Minibinder against a Nocardioides PNPOx-family protein: what each swap does at the interface

The target is a pyridoxamine 5'-phosphate oxidase family protein from Nocardioides, and the sequence used here may be just one domain of it.

Target: MDPEQDVDTHPDRSPRRLTDLAPDDCWALLEGAVVGRVAWCGPDGPHVVPVNLAVSQRQVWFRTAAYSPLLGHCRAGAPVAIEADHLDVAHRSGWSVVVTGTAEAVDGAEVPEAARLLDTWAPGSRSGHVRVLAHLVTGRRLTQPTPRLPTTEENP

Starting minibinder: MSDKELEKLLREALKFIKENKKDPDPNQEVLEAIGKIFYKAEDSKDEKVRKLREEALIAFRSR

In silico complex, binder last:
């Protein structure tokens, strides 16, 4: 790896390190996340929407509008993917986590406190809670490389 | 991580969350630390840890 950098006037363009995250690290990142995306397959192809999410007992929870097509899909117990991330464009770094699993609409008494407190940023109905039973959790982290001792040729 | 360490970390997390209620998107390193604390503390059998975790989680999600 032969990184080149423009010092003082340009961002660091050295190649980043890409690391697979262990499942425990994925869940820990999701615990600290506020928003994510839900993806599903509808009759017209794939759909994706943002949701506020919460985690409880390695299940992902979100809310969606009562009459939305997403809630209808979730009442049918159909497959979904949840994605959450943080991307730092300036440092070309961050992480992403995907949970794939089965969505299930859940009524009041079974909803954990953390999910019951979920708010949506969009105005409107908050009538449906959904839990995602995870079948697979995967994640990746992109980090700046460990610093190297400079060579004479690389430093003026 | 011991229950005594978790208790200390949860108190610090709760304090941070309460002091920063108007900034719902704090520094990413802090969010990752809070998430790790919540995750690690979920399996604790210590009642004080469990109570603190619940309080901190509610405060975090109600920001």
């Amino acid at each position: 790896m032969d990184p080149e950098q423009d010092v003082d006037t340009h961002p660091d363009r050295s190649p980043r390190r890409l690391t697979d995250l262990a499942p425990d690290d994925c869940w820990a990142l999701l615990e600290g996340a506020v928003v994510g995306r839900v993806a599903w397959c509808g009759p017209d192809g794939p759909h994706v929407v943002p949701v506020n999410l919460a985690v409880s007992q390695r299940q992902v929870w979100f809310r969606t509008a009562a009459y939305s097509p997403l809630l209808g899909h979730c009442r049918a117990g159909a497959p979904v993917a949840i994605e959450a991330d943080h991307l730092d464009v300036a440092h070309r770094s961050g992480w992403s986590v995907v949970v794939t699993g089965t969505a299930e609409a859940v009524d009041g008494a079974e909803v954990p406190e953390a999910a019951r407190l979920l708010d949506t940023w969009a105005p409107g109905s908050r009538s449906g809670h959904v839990r995602v039973l995870a079948h697979l959790v995967t994640g990746r982290r992109l980090t700046q490389p460990t610093p190297r001792l400079p060579t004479t040729e690389e430093n003026p | 991580m011991s229950d005594k360490e978790l208790e200390k970390l949860l108190r610090e997390a709760l304090k941070f969350i309460k002091e920063n209620k108007k900034d719902p998107d704090p520094n990413q390193e802090v969010l990752e630390a809070i998430g790790k604390i919540f995750y690690k503390a979920e399996d604790s059998k210590d009642e004080k840890v469990r109570k603190l975790r619940e309080e901190a989680l509610i405060a975090f999600r109600s920001r």

Every structure and every binding effect below is computed, not measured, so read each one as a prediction from a model.

The first mutant has lysine in place of Leu57, on the binder's third helix. It is predicted to bind more strongly than the starting design, so it becomes the parent. Leu57 packs on the target's Ala114. Lys57 instead forms a salt bridge with the target's Glu31 and hydrogen-bonds to the backbone of the target's Val55. The binder's Arg53 gives up its own salt bridge with Glu31, while the binder's Phe60 gains packing on the target's Val34. A positive side chain probably suits this spot because Glu31 is negative.

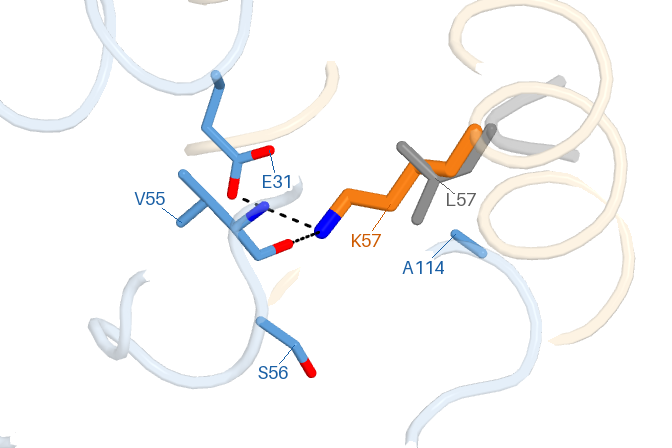
Close-up of lysine in place of Leu57, with the old side chain in gray, the new one in orange and the target's Glu31, Val55, Ser56 and Ala114 in blue. Throughout, dashed lines are the polar contacts of just the one model drawn; some don't hold up in repeat predictions, and the text doesn't count them.

Next comes glutamate in place of Asp43, in a binder loop. The calculation disfavors this mutant, and the parent stays. Asp43 makes a salt bridge with the target's Arg58, and Glu43 keeps no steady contact with the target. The charge is the same in both, so the likely problem is size: the longer side chain doesn't seem to settle against Arg58.

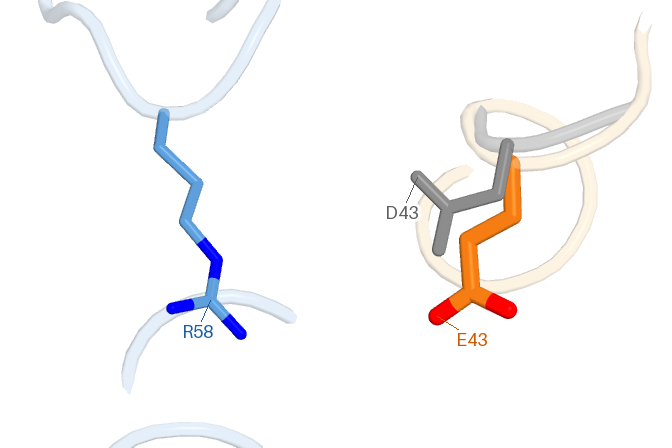
Close-up of glutamate in place of Asp43, with the target's Arg58.

Now histidine in place of Phe38, on the second helix. Predicted affinity is far lower, and the swap is dropped. In the parent, Phe38 packs on the target's Glu31. The model can't place the mutant reliably, so there are no new contacts to read. A plausible reason is that histidine is smaller and more polar than phenylalanine, and so a poorer packing group.

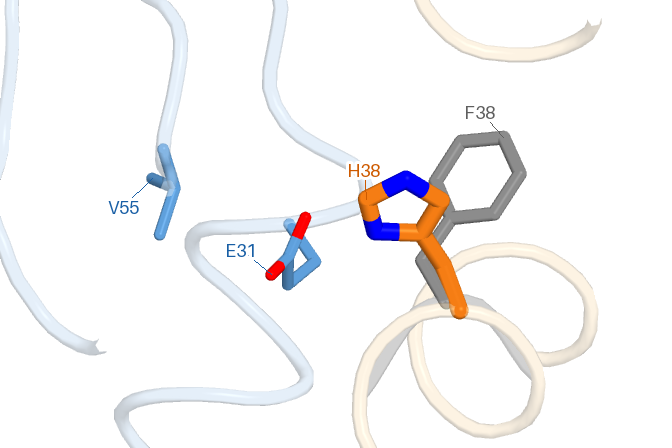
Close-up of histidine in place of Phe38, laid onto the earlier design's pose, with the target's Glu31 and Val55.

The following mutant carries aspartate in place of Glu32, also on the second helix. It is expected to be a weaker binder, so the parent is unchanged. Glu32 packs on the target's Leu29, hydrogen-bonds to Trp95 and forms a salt bridge with Arg141. Asp32 keeps the first two and loses the salt bridge, perhaps because its side chain is shorter. Elsewhere Arg53 regains its salt bridge with Glu31 and Lys36 packs on the target's Ala28, but Phe60 lets go of Val34.

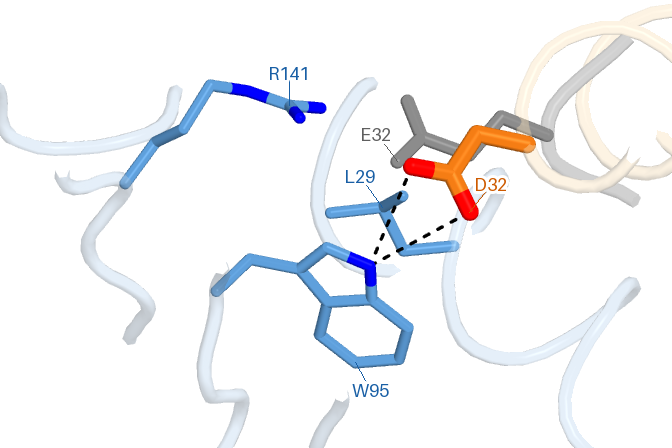
Close-up of aspartate in place of Glu32, with the target's Leu29, Trp95 and Arg141.

Two neighbors on the second helix change together here: tryptophan in place of Phe38 and asparagine in place of Tyr39. The double mutant is strongly disfavored by the calculation, and the parent holds. Phe38 packs on Glu31, while Tyr39 hydrogen-bonds to the target's Asp24 and Arg58 and packs on both, as well as on Trp27 and Ala28. The mutant has no trustworthy placement, so its contacts can't be compared. Asparagine has no aromatic ring to replace tyrosine's packing, which may contribute, but nothing here separates the two swaps.

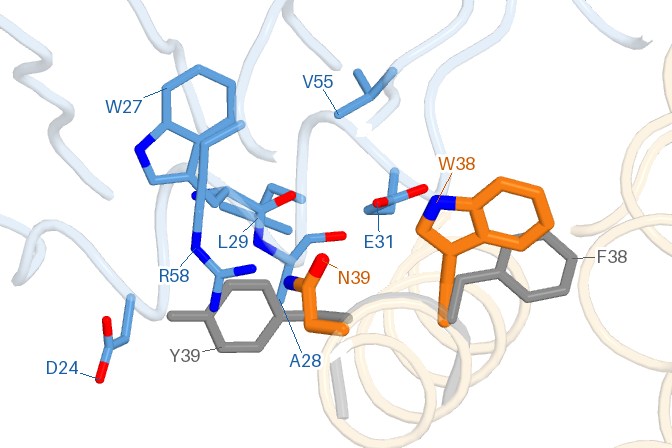
Close-up of tryptophan in place of Phe38 and asparagine in place of Tyr39, laid onto the earlier design's pose, with the target's Asp24, Trp27, Ala28, Leu29, Glu31, Val55 and Arg58.

Another pair on the second helix: aspartate in place of Glu29 and valine in place of Glu32. This mutant is predicted to strengthen binding and becomes the new parent. Glu29 has no steady contact with the target, whereas Asp29 forms a salt bridge with Arg141. Val32 gives up Glu32's links to Trp95 and Arg141 and packs on the target's Asp25, Ala28 and Leu29. In effect, the salt bridge to Arg141 passes from position 32 to position 29, leaving 32 free for nonpolar packing.

The binder also shifts on the target. Its Asp25 now packs on the target's His91 and hydrogen-bonds to Ser93, though it also sits near the like-charged Asp88. Gln28 loses its contacts with the target's His86, and Tyr39 loses its hydrogen bond to the target's Asp24. The two swaps arrive together, so the gain can't be assigned to either one.

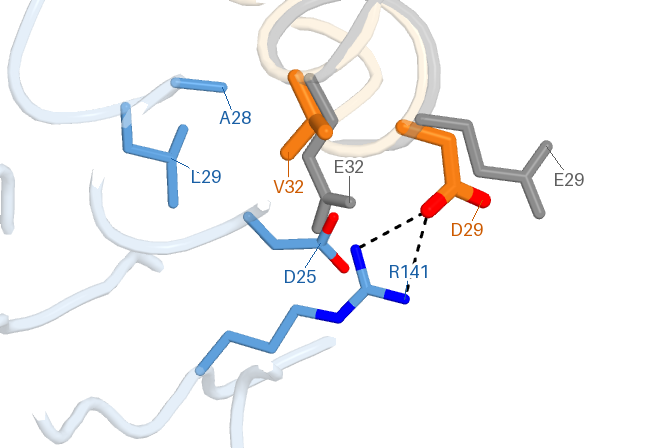
Close-up of aspartate in place of Glu29 and valine in place of Glu32, with the old binder laid onto the new pose and the target's Asp25, Ala28, Leu29 and Arg141.

Back to position 38, with tyrosine in place of Phe38. Predicted affinity drops sharply, and the parent stays. Tyr38 still packs on Glu31 just as Phe38 does. The losses are elsewhere on the binder: Asp25 no longer packs on His91, Lys57 no longer packs on Glu31, and Arg61 no longer packs on the target's Gly32. The added hydroxyl makes the ring more polar, which may not suit this position, but the contacts alone don't account for so large a drop.

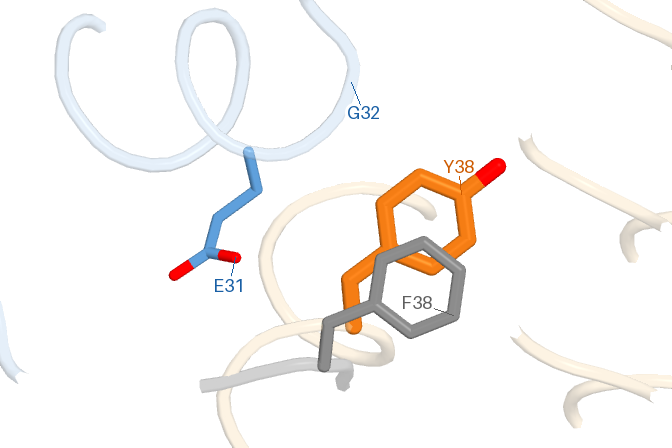
Close-up of tyrosine in place of Phe38, with the target's Glu31 and Gly32.

Then arginine in place of Lys36, on the second helix. The mutant is expected to be a weaker binder, and the swap isn't kept. Lys36 packs on the target's Asp24 and Asp25 and makes a salt bridge with Asp25. Arg36 keeps the salt bridge but loses the packing. Both side chains are positive, so charge alone can't be what matters; arginine's bulkier end group may fit less well.

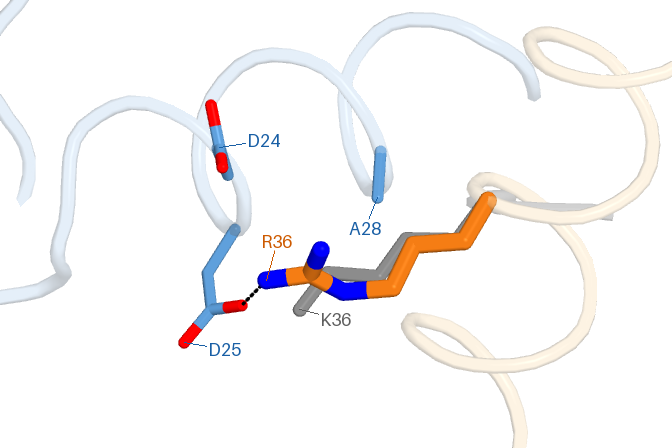
Close-up of arginine in place of Lys36, with the target's Asp24, Asp25 and Ala28.

The same arginine in place of Lys36 returns with leucine in place of Gly35. This double mutant is also predicted to weaken binding, so the parent remains. Gly35 makes only slight contact with the target's Ala28 and Glu31, while Leu35 packs on Leu29, Glu31 and Gly32. Tyr39 also regains its contacts with the target's Asp24 and Trp27. Against that, the binder's Asp25 loses its hydrogen bond to Ser93, and Gln28 loses its contacts with the target's Gly94. Arg36 is disfavored on its own too, so the result says little about Leu35, except that its extra packing doesn't rescue the pair.

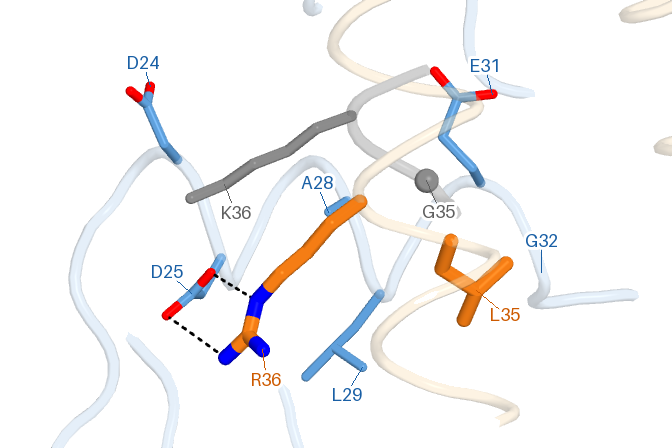
Close-up of leucine in place of Gly35 and arginine in place of Lys36, with the target's Asp24, Asp25, Ala28, Leu29, Glu31 and Gly32.

Isoleucine in place of Lys36 is paired with leucine in place of Arg61, on the third helix. The calculation disfavors this mutant heavily, and it goes no further. Ile36 loses the salt bridge with the target's Asp25 and packs on Ala28 instead. Arg61 packs on Gly32 and Val34 and hydrogen-bonds to the backbone of the target's Ala33 and Leu53; Leu61 has only packing on Ala114. The pose shifts as well, and the binder's Asp25 loses its contacts with His91 and Ser93. Both swaps remove a positive charge that nonpolar side chains can't replace, though their shares of the loss can't be told apart.

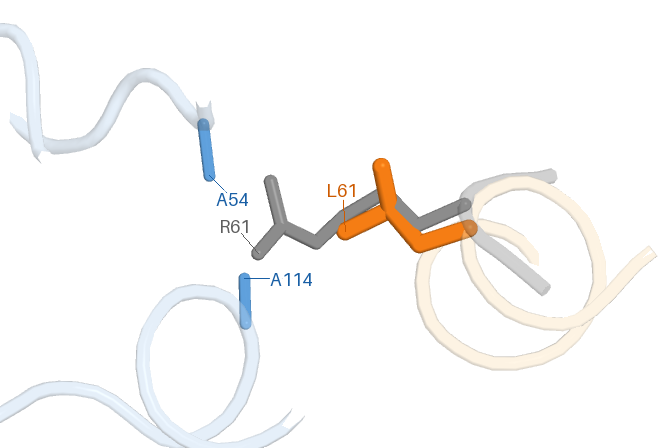
Close-up of leucine in place of Arg61, with the old binder laid onto the new pose and the target's Ala54 and Ala114.

Here lysine takes the place of Phe60, on the third helix. It is predicted to weaken binding severely, and the parent stands. Phe60 packs on the target's Glu31 and Gly32, and the mutant has no reliable modeled placement to compare. Lysine could in principle pair with Glu31, yet that doesn't appear to make up for the lost aromatic ring.

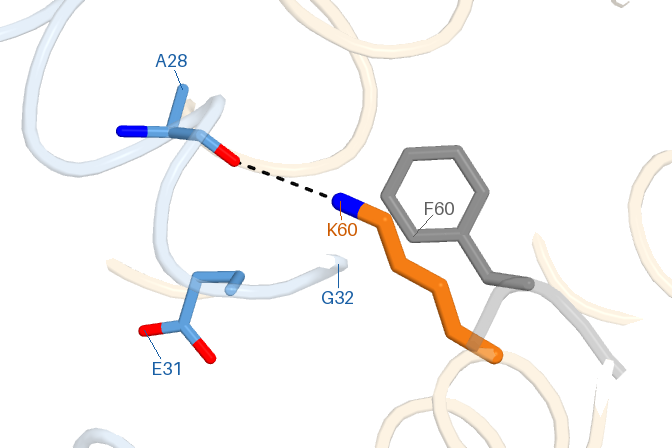
Close-up of lysine in place of Phe60, with the target's Ala28, Glu31 and Gly32.

Leucine in place of Phe60 comes together with aspartate in place of Glu42, near the end of the second helix. Predicted affinity is again far lower, with no change of parent. Glu42 hydrogen-bonds to the target's Ser56 and to the backbone of Gln57. Asp42 keeps a good set of contacts with Gln57 but loses Ser56. Leu60 still packs on Gly32 but no longer on Glu31. The pose shifts too, and the binder's Asp25 drops His91 and Ser93. Each new side chain is smaller than the one it replaces, which may explain the lost reach, but the pair can't be split.

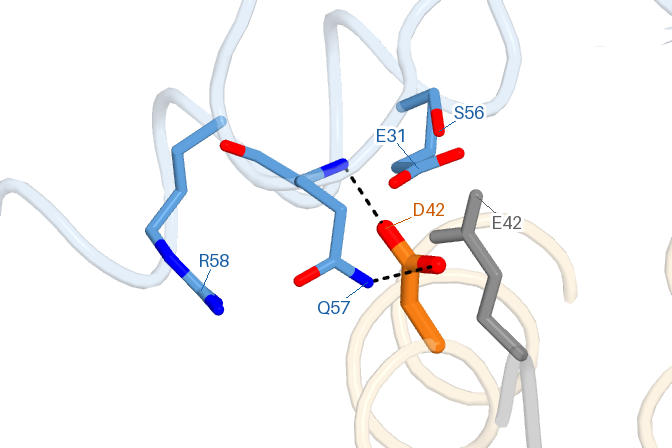
Close-up of aspartate in place of Glu42, with the target's Glu31, Ser56, Gln57 and Arg58.

This mutant has glutamate in place of Asp29 and asparagine in place of Phe38. It is expected to be a weaker binder than the parent, which stays in place. Asp29's salt bridge with Arg141 fades to a marginal contact with Glu29, and Asn38 makes only slight contact with Glu31 where Phe38 packs. Asparagine is small and polar, so weaker packing is no surprise, but the share due to Glu29 remains open.

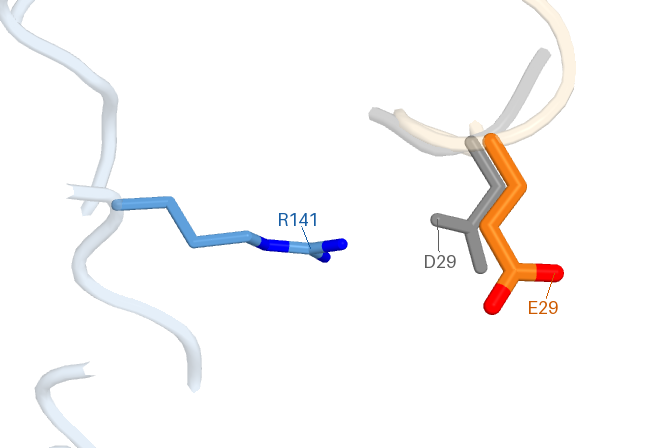
Close-up of glutamate in place of Asp29, with the target's Arg141.

Tyrosine in place of Pro24, in a loop, is combined with phenylalanine in place of Glu42. The mutant is strongly disfavored, and the parent is kept. Pro24 packs on the target's His91, and Glu42 holds Ser56 and Gln57. Neither new side chain is placed with confidence. Phenylalanine can't supply Glu42's charged hydrogen-bonding group, a likely part of the problem, while the effect of Tyr24 stays unknown.

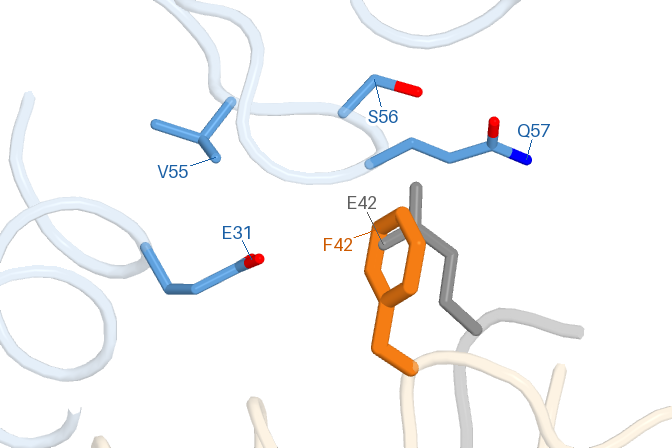
Close-up of phenylalanine in place of Glu42, with the target's Glu31, Val55, Ser56 and Gln57.

Asparagine now goes in place of Val32. Predicted affinity falls a long way, and the swap is rejected. Val32 packs on the target's Asp25, Ala28 and Leu29, and Asn32 keeps only Leu29. The pose shifts: Gln28 regains His86 and Tyr39 regains Asp24, but the binder's Asp25 loses His91 and Ser93. A polar side chain probably suits this packing spot poorly.

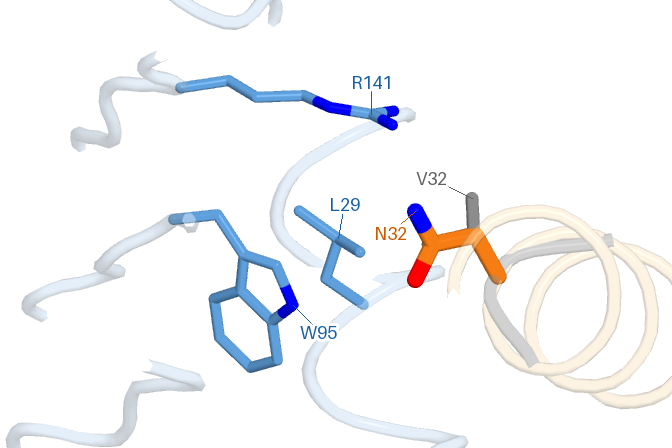
Close-up of asparagine in place of Val32, with the old binder laid onto the new pose and the target's Leu29, Trp95 and Arg141.

With arginine in place of Tyr39, the mutant is predicted to bind more weakly, so nothing is carried forward. On paper Arg39 gains contacts: a salt bridge with the target's Asp24 and packing on Trp27 and Glu31, where Tyr39 packs on Arg58 alone. But it also brings a positive charge close to Arg58, and that repulsion may outweigh the gains.

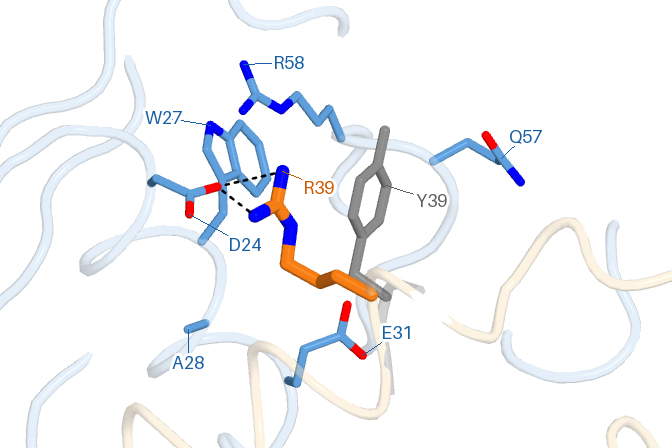
Close-up of arginine in place of Tyr39, with the target's Asp24, Trp27, Ala28, Glu31, Gln57 and Arg58.

Tryptophan in place of Val32 is tried with serine in place of Glu42. The calculation disfavors the pair, and the parent survives. Trp32 touches more of the target than Val32 does, adding Leu21 and Arg141, while Ser42 keeps only packing on Gln57. The pose shifts, and the binder's Asp25 again loses His91 and Ser93. Serine is short and uncharged, so it may not replace Glu42's hydrogen bonds, but the cost of Trp32 can't be isolated.

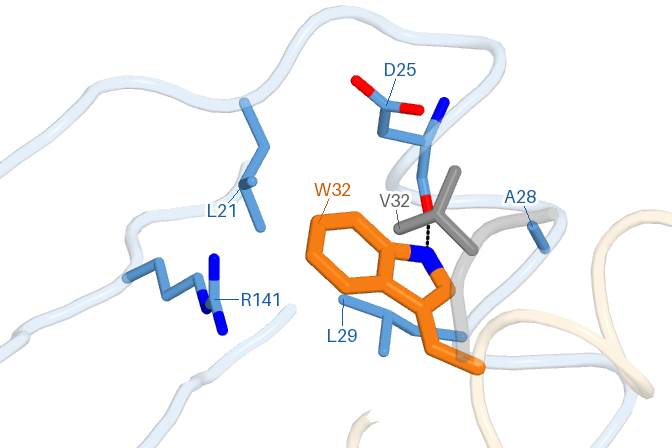
Close-up of tryptophan in place of Val32, with the target's Leu21, Asp25, Ala28, Leu29 and Arg141.

Valine in place of Glu42 tests that position alone. Binding is predicted to be much weaker, and the parent remains. The hydrogen bonds to Ser56 and the backbone of Gln57 have no counterpart, since valine's side chain can't form them, and the mutant's own placement is too uncertain to read.

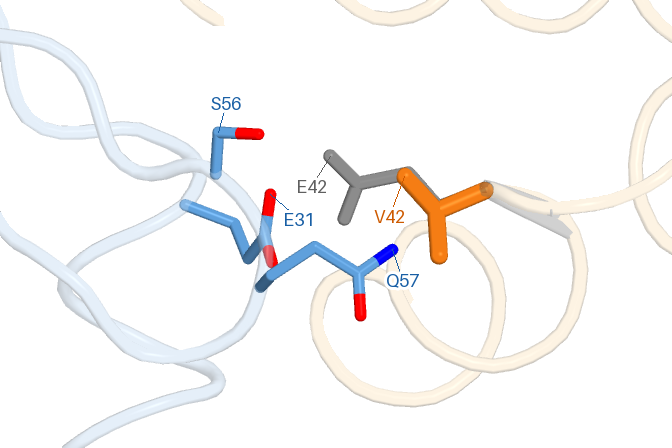
Close-up of valine in place of Glu42, laid onto the earlier design's pose, with the target's Glu31, Ser56 and Gln57.

Last, asparagine in place of Lys22, in a loop. This mutant is favored by the calculation and becomes the parent. Neither Lys22 nor Asn22 has a steady contact with the target, so the interface offers no explanation for the gain.

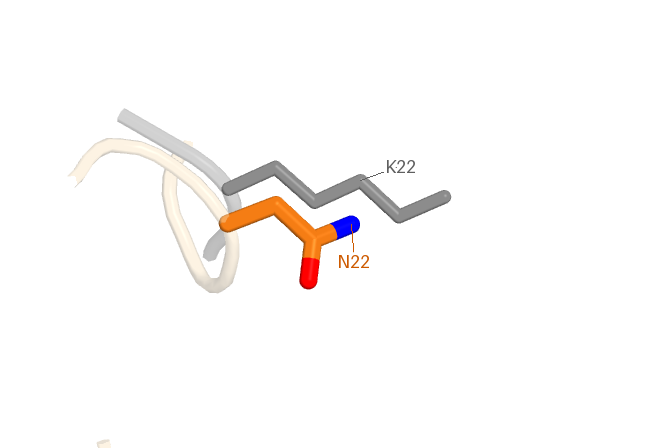
Close-up of asparagine in place of Lys22, where no target residue is close enough to be drawn.

That leaves the last parent as the best design overall, with Asn22, Asp29, Val32 and Lys57 as its changes. It is predicted to be a far stronger binder than the starting design.

Final minibinder: MSDKELEKLLREALKFIKENKNDPDPNQDVLVAIGKIFYKAEDSKDEKVRKLREEAKIAFRSR

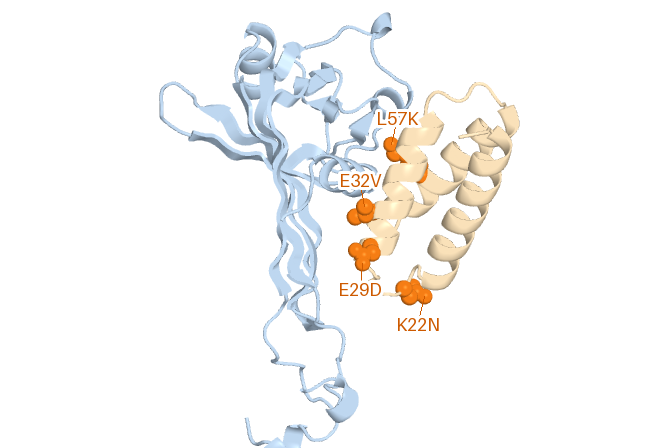
The whole final complex, with the target in pale blue, the binder in pale orange and the side chains that differ from the start as orange spheres.

So what does this target seem to want? The predictions favor phenylalanine at 38 and 60, packed against Glu31 and Gly32. Histidine or tyrosine at 38 and lysine at 60 each cost a lot on their own. Around Glu31, positive side chains help: Lys57 is favored over leucine, and Arg53 pairs with the same residue in the final model. Glu42 looks worth keeping for Ser56 and Gln57, since valine alone is strongly disfavored and every pair that changes it loses as well.

On the second helix, keep lysine at 36, tyrosine at 39 and a nonpolar side chain at 32; valine clearly beats asparagine there, while tryptophan remains unresolved. Aspartate at 29 appears to suit Arg141, though it was only ever tested alongside other swaps. Aspartate is favored over glutamate at 43. Arg61 is probably best left alone, with the same caution, and the benefit of Asn22 is unexplained. Avoid polar replacements at the packing positions, nonpolar ones at Glu42, and extra positive charge beside Arg58. And don't just count contacts: Arg39 gains several and is still predicted to bind more weakly.